The surface that this nanobody covered on its target, an NAD(P)-dependent oxidoreductase from Cytophagia, was made mostly of loops from the C-terminal half of the chain, together with a few helical residues. It mixed prolines, isoleucines and aromatic rings with polar and charged side chains, many of them acidic. All structures and binding effects described here were computed, and none was measured.

Target sequence: MKKNISIYGGGWVGAPLAFKLALAEFEVTVSASSAHKQAKHPNIKVVEFRAEPNMEKGLWDEMNQSEIQIWAIPPRRKKNSEEFYLQILQDWLSVLDEKIVKKIIFLSSTSIYQNVSDIVDEKSAIVETSLMAQAEQLIQASKIPSVTLRLGGLMGGDRFVAKYFSGRRNDGANCPVNYVHKDDVVALCTLTVEKINKGIYNIVAPIHPTKGEVGENDIEKRNMPAGTWDYSQPCLGGKIISGEKITKELKYQFKHPDPMEF

Starting nanobody: QVQLQESGGGLVQPGGSLRLSCAASGFTLSDYHVYWVRQAPGEGREWVSVITALEGSTYYADSVKGRFTIARDNVKNTLYLLMDSLKSDDTAVYYCAAREGFNWYTKPESHWGQGTQVTVSS

Co-folded model of the target and the binder:
């Protein structure tokens, strides 16, 4: 049975997610600051909507009527962005009717985990004072069942590894990366819509080369200016984040399992 | 002493099957992510399949999914690629490669085989 879906944030993840869900014959409403960024499809409605703190409740009406609510808006790096982000989440949650909304999907971040030299999973300690930990607490306190997807470092398309390291002095050469390709994020979010009703899941590629390995490899493949790397320092606190929970539950095969091949 | 040796390549007709082998010596394959990578004439290398260190999860490129199977025999310390329903587009030199799983104490090592030719032609 196909359900209607709202996606808050039609950006780098949200726009391709909306299109993939529309191709799977869901009815999708996606928020965007500009409608021309979303690929057109008869099953996609684009709403010009910017979430702001203390919005009048009626302004949420075009977005909050779907049975599945997906929050894909990242926090911004401006002053007061953290307070506004949490207030916006509280406002949003306050206008969701549990008689209508059956599931929340919240896109979080693996940056929430403490930096340890160990393998970490969804049961591992988090930095509870971090913005994302506070955001997750708000989501998890809702009466509506929620799925929290903690994304690794997003890559793919115009976010290729070399873009961030070429021609620069780069720290952490010996640290493992915890990246994930956009194609896998979109695929796993799509499966979550149909197959997961609640829980917390990491979404991260299963192979974790060092930053130096993946950076130098991608720079060479793309014939870009070399980066400067310091391999003399060990990686203290270089966690390896396990994404096995969601992949085993969904029997999912990553399309891009190795950041060396992004 | 560290070595990867591929074998099992050859000429096959479209729709045919081949089994490639990659024997490892000087290190334990299960400690490594182990790959099949191929290179067609005049093209860059393309990853085909990987089996991960320790737990042995398997992954495939979309172009070979459903037709190829990667397997690891820990007793023989040998990697295999079972190739079914071969197409002309599968023509390439096939390499096995091993990359050490992450280790907080040392830089991971990588090893490559010499390659074996697979030609799919009528």
């Amino acid at each position: 049975m196909k359900k209607n879906i709202s996606i808050y944030g039609g950006g780098w993840v949200g726009a391709p997610l909306a299109f993939k869900l529309a191709l799977a014959e869901f009815e999708v409403t996606v928020s965007a600051s500009s409608a021309h960024k979303q690929a057109k499809h008869p099953n996609i409605k684009v709403v010009e909507f910017r979430a702001e703190p203390n919005m009048e409740k009626g302004l949420w009406d075009e977005m909050n009527q779907s049975e599945i609510q997906i929050w894909a808006i990242p926090p911004r790096r401006k002053k007061n962005s953290e307070e506004f982000y949490l207030q916006i989440l509280q406002d949003w949650l306050s206008v969701l009717d549990e008689k209508i909304v059956k599931k929340i999907i919240f896109l979080s971040s693996t940056s929430i985990y403490q930096n340890v030299s160990d393998i970490v999973d969804e049961k591992s300690a988090i930095v509870e004072t971090s913005l994302m930990a506070q955001a997750e607490q708000l989501i998890q306190a809702s009466k509506i069942p929620s799925v929290t997807l903690r994304l690794g470092g997003l890559m793919g398309g115009d976010r290729f590894v070399a873009k961030y390291f070429s021609g620069r002095r780069n720290d952490g050469a010996n640290c493992p990366v915890n990246y994930v390709h956009k194609d896998d994020v979109v695929a796993l979010c799509t499966l979550t819509v149909e197959k997961i009703n609640k829980g917390i899941y990491n979404i991260v590629a299963p192979i974790h080369p060092t930053k130096g390995e993946v950076g130098e490899n991608d720079i060479e493949k793309r014939n870009m200016p070399a980066g400067t790397w310091d391999y003399s320092q060990p990686c203290l606190g270089g966690k390896i984040i396990s994404g096995e929970k969601i992949t085993k539950e969904l029997k999912y095969q990553f399309k891009h399992p190795d950041p060396m091949e992004f | 002493q560290v070595q990867l040796q591929e074998s099992g390549g050859g000429l096959v007709q479209p729709g045919g099957s081949l089994r490639l082998s990659c024997a490892a010596s000087g290190f334990t394959l299960s400690d490594y992510h182990v790959y099949w990578v191929r290179q067609a004439p005049g093209e860059g290398r393309e990853w085909v399949s990987v089996i991960t260190a320790l737990e042995g999860s398997t992954y495939y490129a979309d172009s070979v999914k459903g037709r190829f199977t990667i397997a690891r025999d820990n007793v023989k310390n040998t990697l295999y690629l079972l190739m079914d329903s071969l197409k002309s587009d599968d023509t390439a030199v096939y390499y096995c490669a091993a990359r050490e799983g992450f280790n907080w104490y040392t830089k991971p090592e990588s090893h490559w085989g010499q390659g074996t030719q697979v030609t799919v032609s009528s």

Residues are numbered sequentially along each chain, without an antibody numbering scheme. Each step edited the working design, meaning the best nanobody so far, and was compared with it.

Step 1 put asparagine in place of His33 in the nanobody's CDR1 and arginine in place of Thr106 in CDR3. The histidine had rested against the target's Ile207, while the threonine had no lasting contact. The pair was predicted to be beneficial, and both edits entered the working design. Asn33 still lay against Ile207, and Arg106 only grazed the target's Asn174. Such similar contacts did not explain the gain, and neither edit could be credited separately.

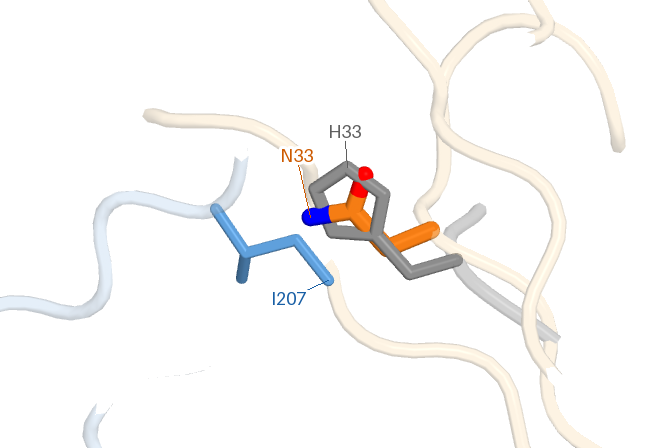
Asparagine in place of His33 beside the target's Ile207, with the old side chain gray, the new one orange and the target blue. These views use one predicted model apiece and draw its polar contacts as dashes; the discussion ignores those that don't recur across predictions.

Step 2 tried isoleucine in place of Tyr59, a CDR2 residue that sat against the target's Pro206, Phe254 and Pro257. This was predicted to be strongly deleterious and was dropped. The variant could not be placed reliably on the target, so its contacts were unknown. A flat aromatic ring stacks well against proline and phenylalanine, and the shorter, branched isoleucine probably could not cover the same patch.

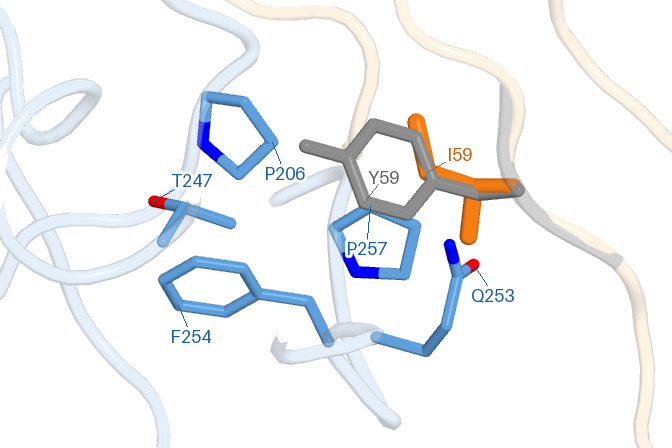
Isoleucine in place of Tyr59, overlaid on the earlier design's pose, with the target's Pro206, Phe254 and Pro257.

In step 3, CDR3 received valine in place of Phe102, whose ring was then touching the target's Pro176 and Ile240. The edit was predicted to be beneficial and was kept. Val102 met the target's Pro176 and Thr210, and the nanobody's nearby Trp104 gained a contact with the target's Cys235. The smaller side chain may have preserved a nonpolar contact while letting the rest of the loop settle more comfortably.

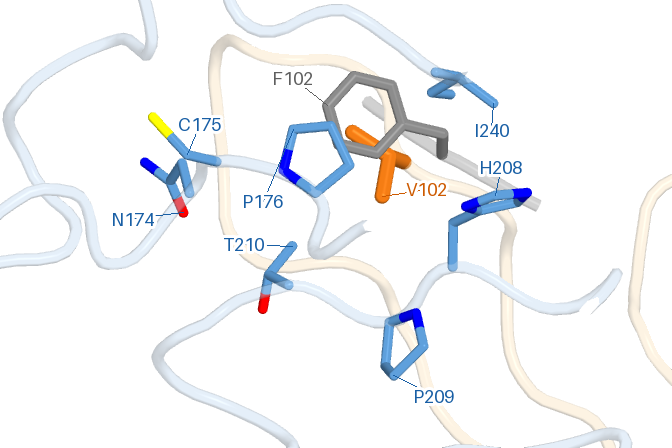
Valine in place of Phe102, among target residues including Pro176, Thr210 and Ile240.

Step 4 combined serine in place of Thr58 in CDR2 with lysine in place of Glu109 in CDR3. The backbone of Thr58 had formed a hydrogen bond to the target's Gln253, and Glu109 had no persistent partner. Predicted to be beneficial together, both edits were carried forward. Ser58 kept the backbone bond, and Lys109 also stayed free of the target, so the contacts offered no explanation. Reversing a negative charge might have suited this acidic surface from a distance, but that edit was never tested alone.

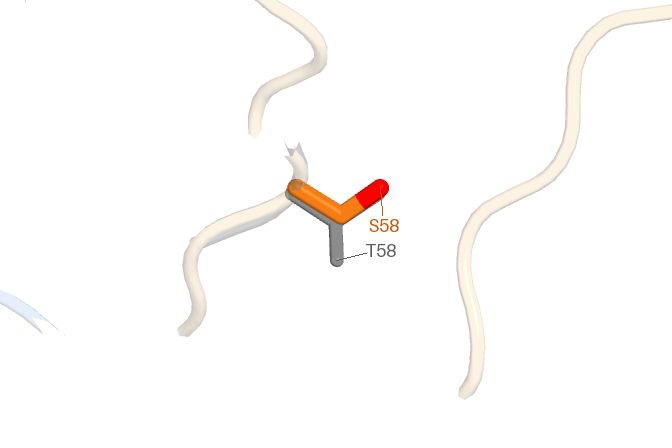
Serine in place of Thr58, with no target residue near enough to be drawn.

Step 5 put tyrosine in place of Arg99 and valine in place of Lys107, both in CDR3. Arg99 had formed a salt bridge with the target's Asp258 and leaned on its Met260. Lys107 had paired with the target's Glu216, lain against its Tyr231 and made a backbone hydrogen bond to its Asn174. The predicted effect was strongly deleterious, and the working design stood. Tyr99 lay against the target's Glu213 instead, Val107 only brushed the surface, and the nanobody's Trp104 lost its hold on the target's Cys235. New contacts elsewhere in CDR3 evidently did not compensate. Removing positive partners from the target's carboxylates was the likely cost, although the share of each edit was unknown.

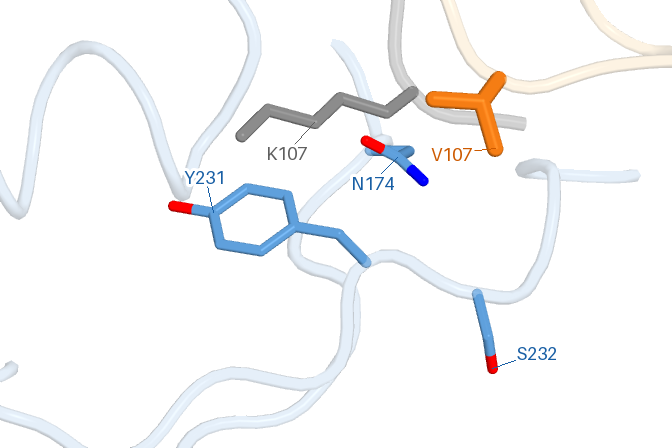
Valine in place of Lys107, with the old nanobody overlaid on the new pose, near the target's Asn174, Tyr231 and Ser232.

Step 6 introduced glutamine in place of both Trp104 and Arg106 in CDR3. The tryptophan had spread across the target's Ser117, Asp118, Cys235, Gly238 and Ile240 and hydrogen-bonded to the backbone of Gly238, whereas the arginine just skimmed the target's Asn174 and Tyr231. This variant was predicted to be strongly deleterious and was set aside. Gln104 retained only a backbone-to-backbone hydrogen bond with Cys235, Gln106 remained peripheral, and the nanobody's Lys107 lost its bond to Asn174. Glutamine can donate a hydrogen bond but lacks the broad face of an indole, so the missing ring seemed the likelier cause.

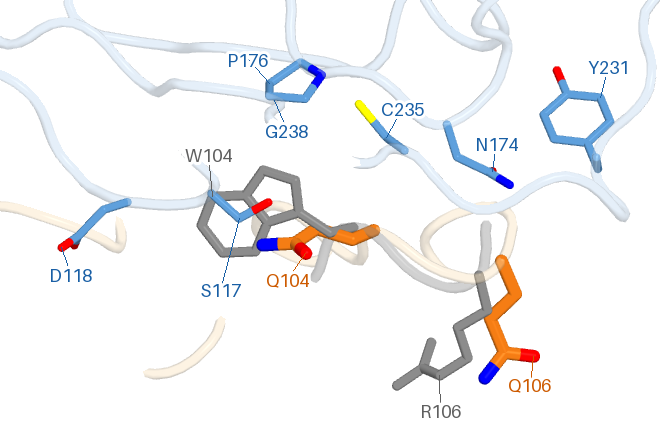
Glutamine in place of both Trp104 and Arg106, with target residues including Ser117, Asp118, Asn174, Cys235 and Gly238.

Step 7 made a single edit, serine in place of Arg99, the CDR3 partner of the target's Asp258 and Met260. It was predicted to be strongly deleterious, so arginine stayed. Ser99 had no stable contact with the target. Elsewhere, the nanobody's Glu55 gained a hydrogen bond to the target's Ser242, and its Val102 shifted from the target's Thr210 to Ile240. This step isolated position 99, and it suggested that the site needed a side chain with the length and positive charge to pair with Asp258.

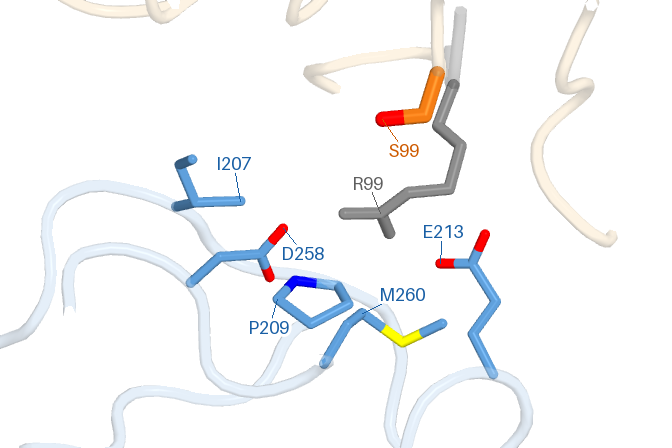
Serine in place of Arg99, with target residues including Glu213, Asp258 and Met260.

In step 8, histidine in place of Arg99 came with isoleucine in place of Lys107. The old CDR3 residues had formed salt bridges with the target's Asp258 and Glu216, respectively. The combination was rejected, its predicted effect being strongly deleterious. His99 found no regular partner, and Ile107 kept contact with the target's Tyr231 but had neither the salt bridge nor the bond to its Asn174. Isoleucine could presumably mimic only the hydrocarbon stem of lysine, while histidine, short and mostly uncharged, seemed a poor substitute for arginine.

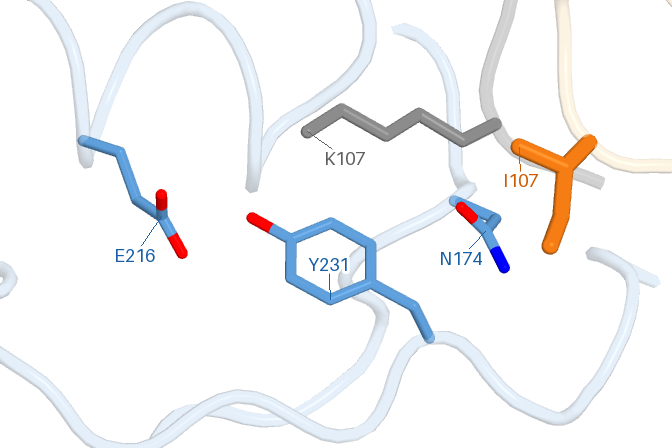
Isoleucine in place of Lys107, beside the target's Asn174, Glu216 and Tyr231.

Step 9 tested alanine in place of Ser58, the CDR2 residue whose backbone bonded to the target's Gln253. The edit was predicted to be neutral, and the working design kept serine. Ala58 made only glancing contact with Gln253, which implied that neither the hydroxyl group nor that hydrogen bond contributed much.

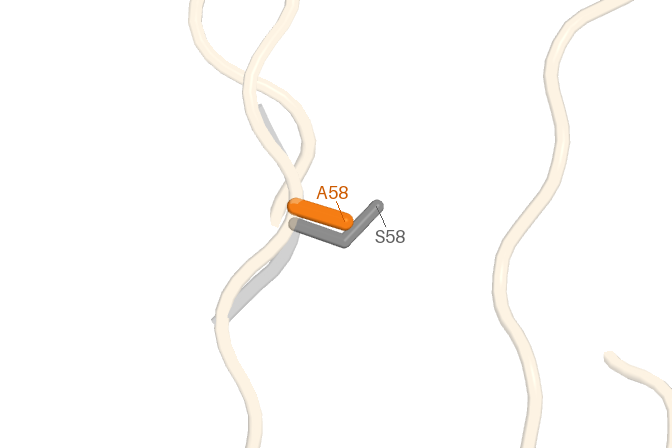
Alanine in place of Ser58, with no target residue close enough to appear.

Step 10 put glycine in place of Glu55, a CDR2 residue that lay against the target's Glu244 despite their shared negative charge. The prediction was neutral, and the edit was not adopted. Gly55 hardly reached Glu244, while the nanobody's Asn33, which had by then drifted from the target's Ile207, settled back against it. Any relief from charge repulsion may have been offset by lost packing or a looser loop.

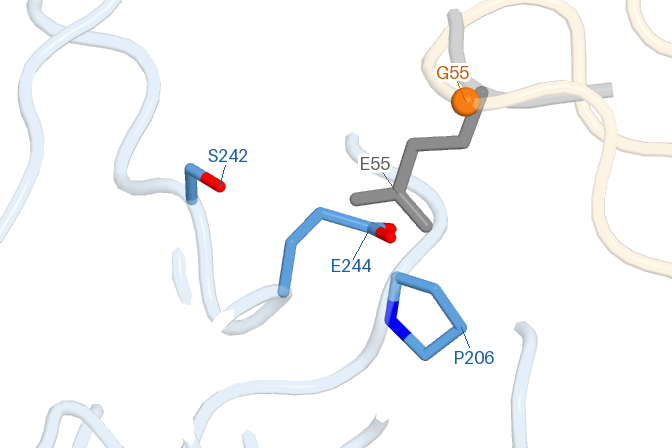
Glycine in place of Glu55, near the target's Pro206, Ser242 and Glu244.

Step 11 paired arginine in place of Tyr35 in CDR1 with tryptophan in place of Arg99 in CDR3. Both old residues had engaged the target's Asp258, the tyrosine by packing and a hydrogen bond, the arginine by a salt bridge. These edits were predicted to be strongly deleterious and were discarded. Arg35 formed its own salt bridge with Asp258, but Trp99 merely grazed the target's Glu213. The nanobody's Val102 lost the target's Pro176 and Thr210 in exchange for Ile240, and its Lys107 parted from the target's Glu216. Supplying the charge from another position was not enough here, perhaps because the bulky tryptophan disturbed CDR3.

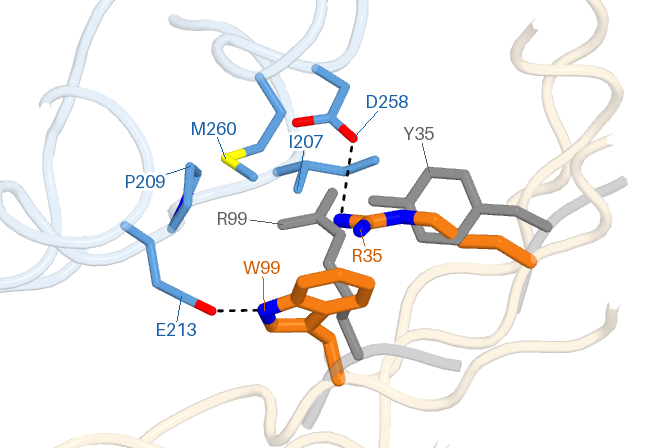
Tryptophan in place of Arg99 and arginine in place of Tyr35, with target residues including Glu213, Asp258 and Met260.

Step 12 brought aspartate in place of Asn33 in CDR1 and lysine in place of Tyr59 in CDR2. Asn33 was only lightly touching the target's Ile207, while Tyr59 nestled among its Pro206, Gln253, Phe254 and Pro257. A strongly deleterious effect was predicted, and neither edit was kept. No trustworthy model of the complex emerged. Loss of the aromatic ring would fit the result of step 2, though an added negative charge near an acidic surface may also have hurt.

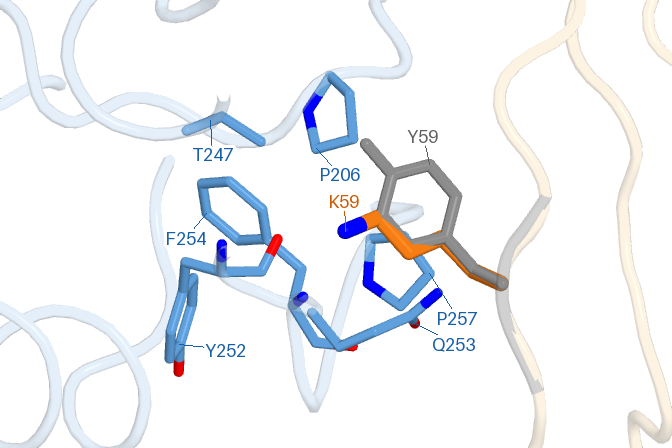
Lysine in place of Tyr59, overlaid on the earlier design's pose, with the target's Pro206, Gln253, Phe254 and Pro257.

Step 13 joined alanine in place of Ser58 with glutamate in place of Tyr105. The serine's backbone had bonded to the target's Gln253, and the CDR3 tyrosine had rested on the target's Pro234. Together they were predicted to be neutral, leaving the working design unchanged. Ala58 kept the backbone bond this time, and Glu105 skimmed the target's Asn174, Tyr231 and Pro234. This ring apparently added little, a reminder that a tyrosine lying on a proline is not always an anchor.

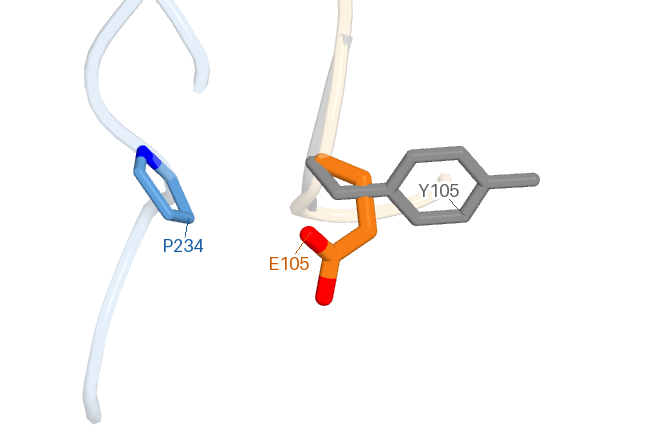
Glutamate in place of Tyr105, beside the target's Pro234.

Step 14 used alanine in place of both Ser58 and Tyr105, the nanobody's contacts with the target's Gln253 and Pro234. This too was predicted to be neutral and was not carried forward. Both alanines touched the target only faintly, the nanobody's Glu55 gained a hydrogen bond to the target's Ser242, and its Val102 left the target's Thr210. A methyl group seemed sufficient at position 105, and the Thr210 contact appeared dispensable.

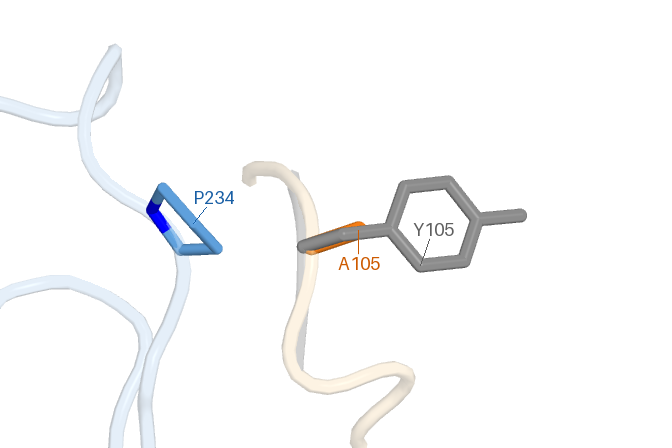
Alanine in place of Tyr105, beside the target's Pro234.

Step 15 set glycine in place of both Glu55 and Tyr105, which had lain against the target's Glu244 and Pro234, respectively. The pair was predicted to be deleterious and was dropped. Gly55 scarcely met Glu244, Gly105 formed a backbone-to-backbone hydrogen bond with the target's Cys235, and the nanobody's Val102 moved from the target's Thr210 to Ile240. Because glycine at position 55 had been neutral alone, suspicion fell on Gly105 or on the combination. Unlike alanine or glutamate, glycine may have made the backbone next to the nanobody's Trp104 too flexible.

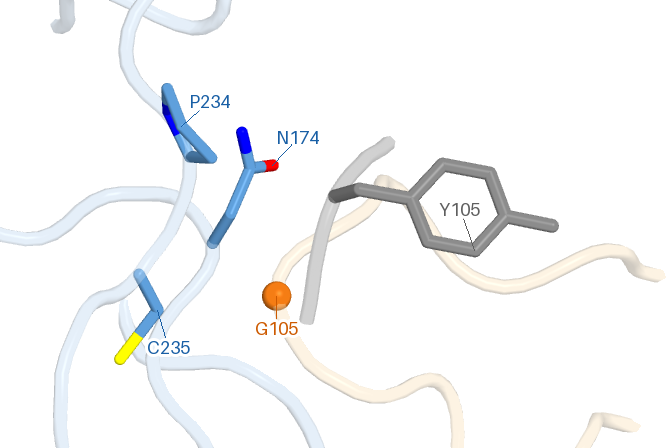
Glycine in place of Tyr105, near the target's Asn174, Pro234 and Cys235.

Step 16 put serine in place of Trp104 and asparagine in place of Arg106. The CDR3 tryptophan had covered the target's patch around Ser117, Asp118 and Ile240, while the arginine had sat at the margin. Predicted to be strongly deleterious, the variant went no further. Ser104 held only the backbone bond to the target's Cys235, and Asn106 brushed its Asn174. With no contacts lost elsewhere, the result pointed again to the indole's packing, although position 104 was never edited alone.

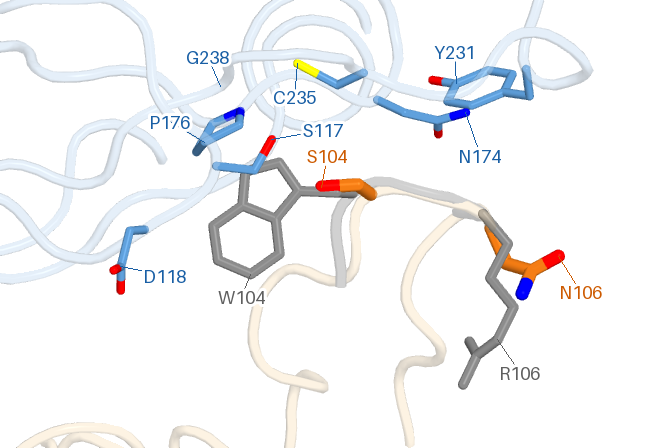
Serine in place of Trp104 and asparagine in place of Arg106, with target residues including Ser117, Asp118, Asn174 and Cys235.

Step 17 combined histidine in place of Tyr59 in CDR2 with glutamate in place of Arg99 in CDR3. The tyrosine had occupied the target's patch around Pro206, Phe254 and Pro257, and the arginine had engaged its Asp258 and Met260. The outcome was predicted to be strongly deleterious, and the working design stayed. The variant's position on the target was too uncertain to read contacts from. Glutamate would be expected to repel Asp258, and the smaller, more polar histidine ring may have filled the tyrosine's site poorly.

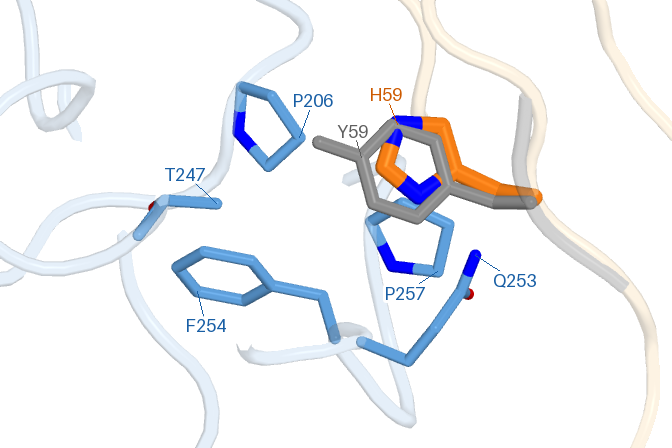
Histidine in place of Tyr59, overlaid on the earlier design's pose, with the target's Pro206, Phe254 and Pro257.

The best design overall was the one reached in step 4. It carried asparagine in place of His33, serine in place of Thr58, valine in place of Phe102, arginine in place of Thr106 and lysine in place of Glu109. Together these edits were predicted to be strongly beneficial relative to the starting nanobody, and the interface was modelled with confidence.

Final nanobody: QVQLQESGGGLVQPGGSLRLSCAASGFTLSDYNVYWVRQAPGEGREWVSVITALEGSSYYADSVKGRFTIARDNVKNTLYLLMDSLKSDDTAVYYCAAREGVNWYRKPKSHWGQGTQVTVSS

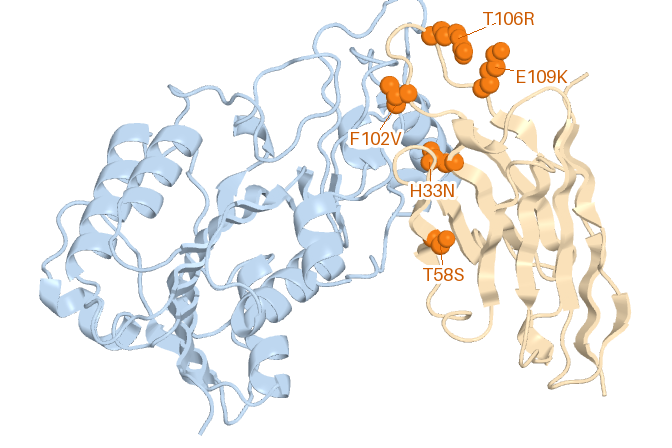
The whole final complex, with the target pale blue, the nanobody pale orange and the side chains that differ from the start as orange spheres.

Against this target, the predictions favored a binder with aromatic anchors and positive charges facing the acidic residues. The clearest evidence, from single edits, supported tyrosine at position 59, against the target's Pro206, Phe254 and Pro257, and arginine at 99, paired with its Asp258. Paired edits supported tryptophan at 104 for the patch around the target's Asp118 and Ile240. Lysine at 107 suited the target's Glu216, though it was only ever replaced along with Arg99. At 102, compact valine was preferred to phenylalanine. The binder's Tyr35 on the target's Asp258, Trp47 on its Pro257 and Glu261, and Val50 and Thr52 on its Ile207 also persisted in the final model, without being tested individually.

The predictions also favored keeping the binder's Asn33 with Arg106 and Ser58 with Lys109, for reasons the contacts left open. They allowed glycine at 55, alanine at 58, and alanine or glutamate at 105, without any gain. They disfavored shrinking or removing the rings at 59 and 104, putting an uncharged or acidic residue at 99, and placing glycine at 55 and 105 together.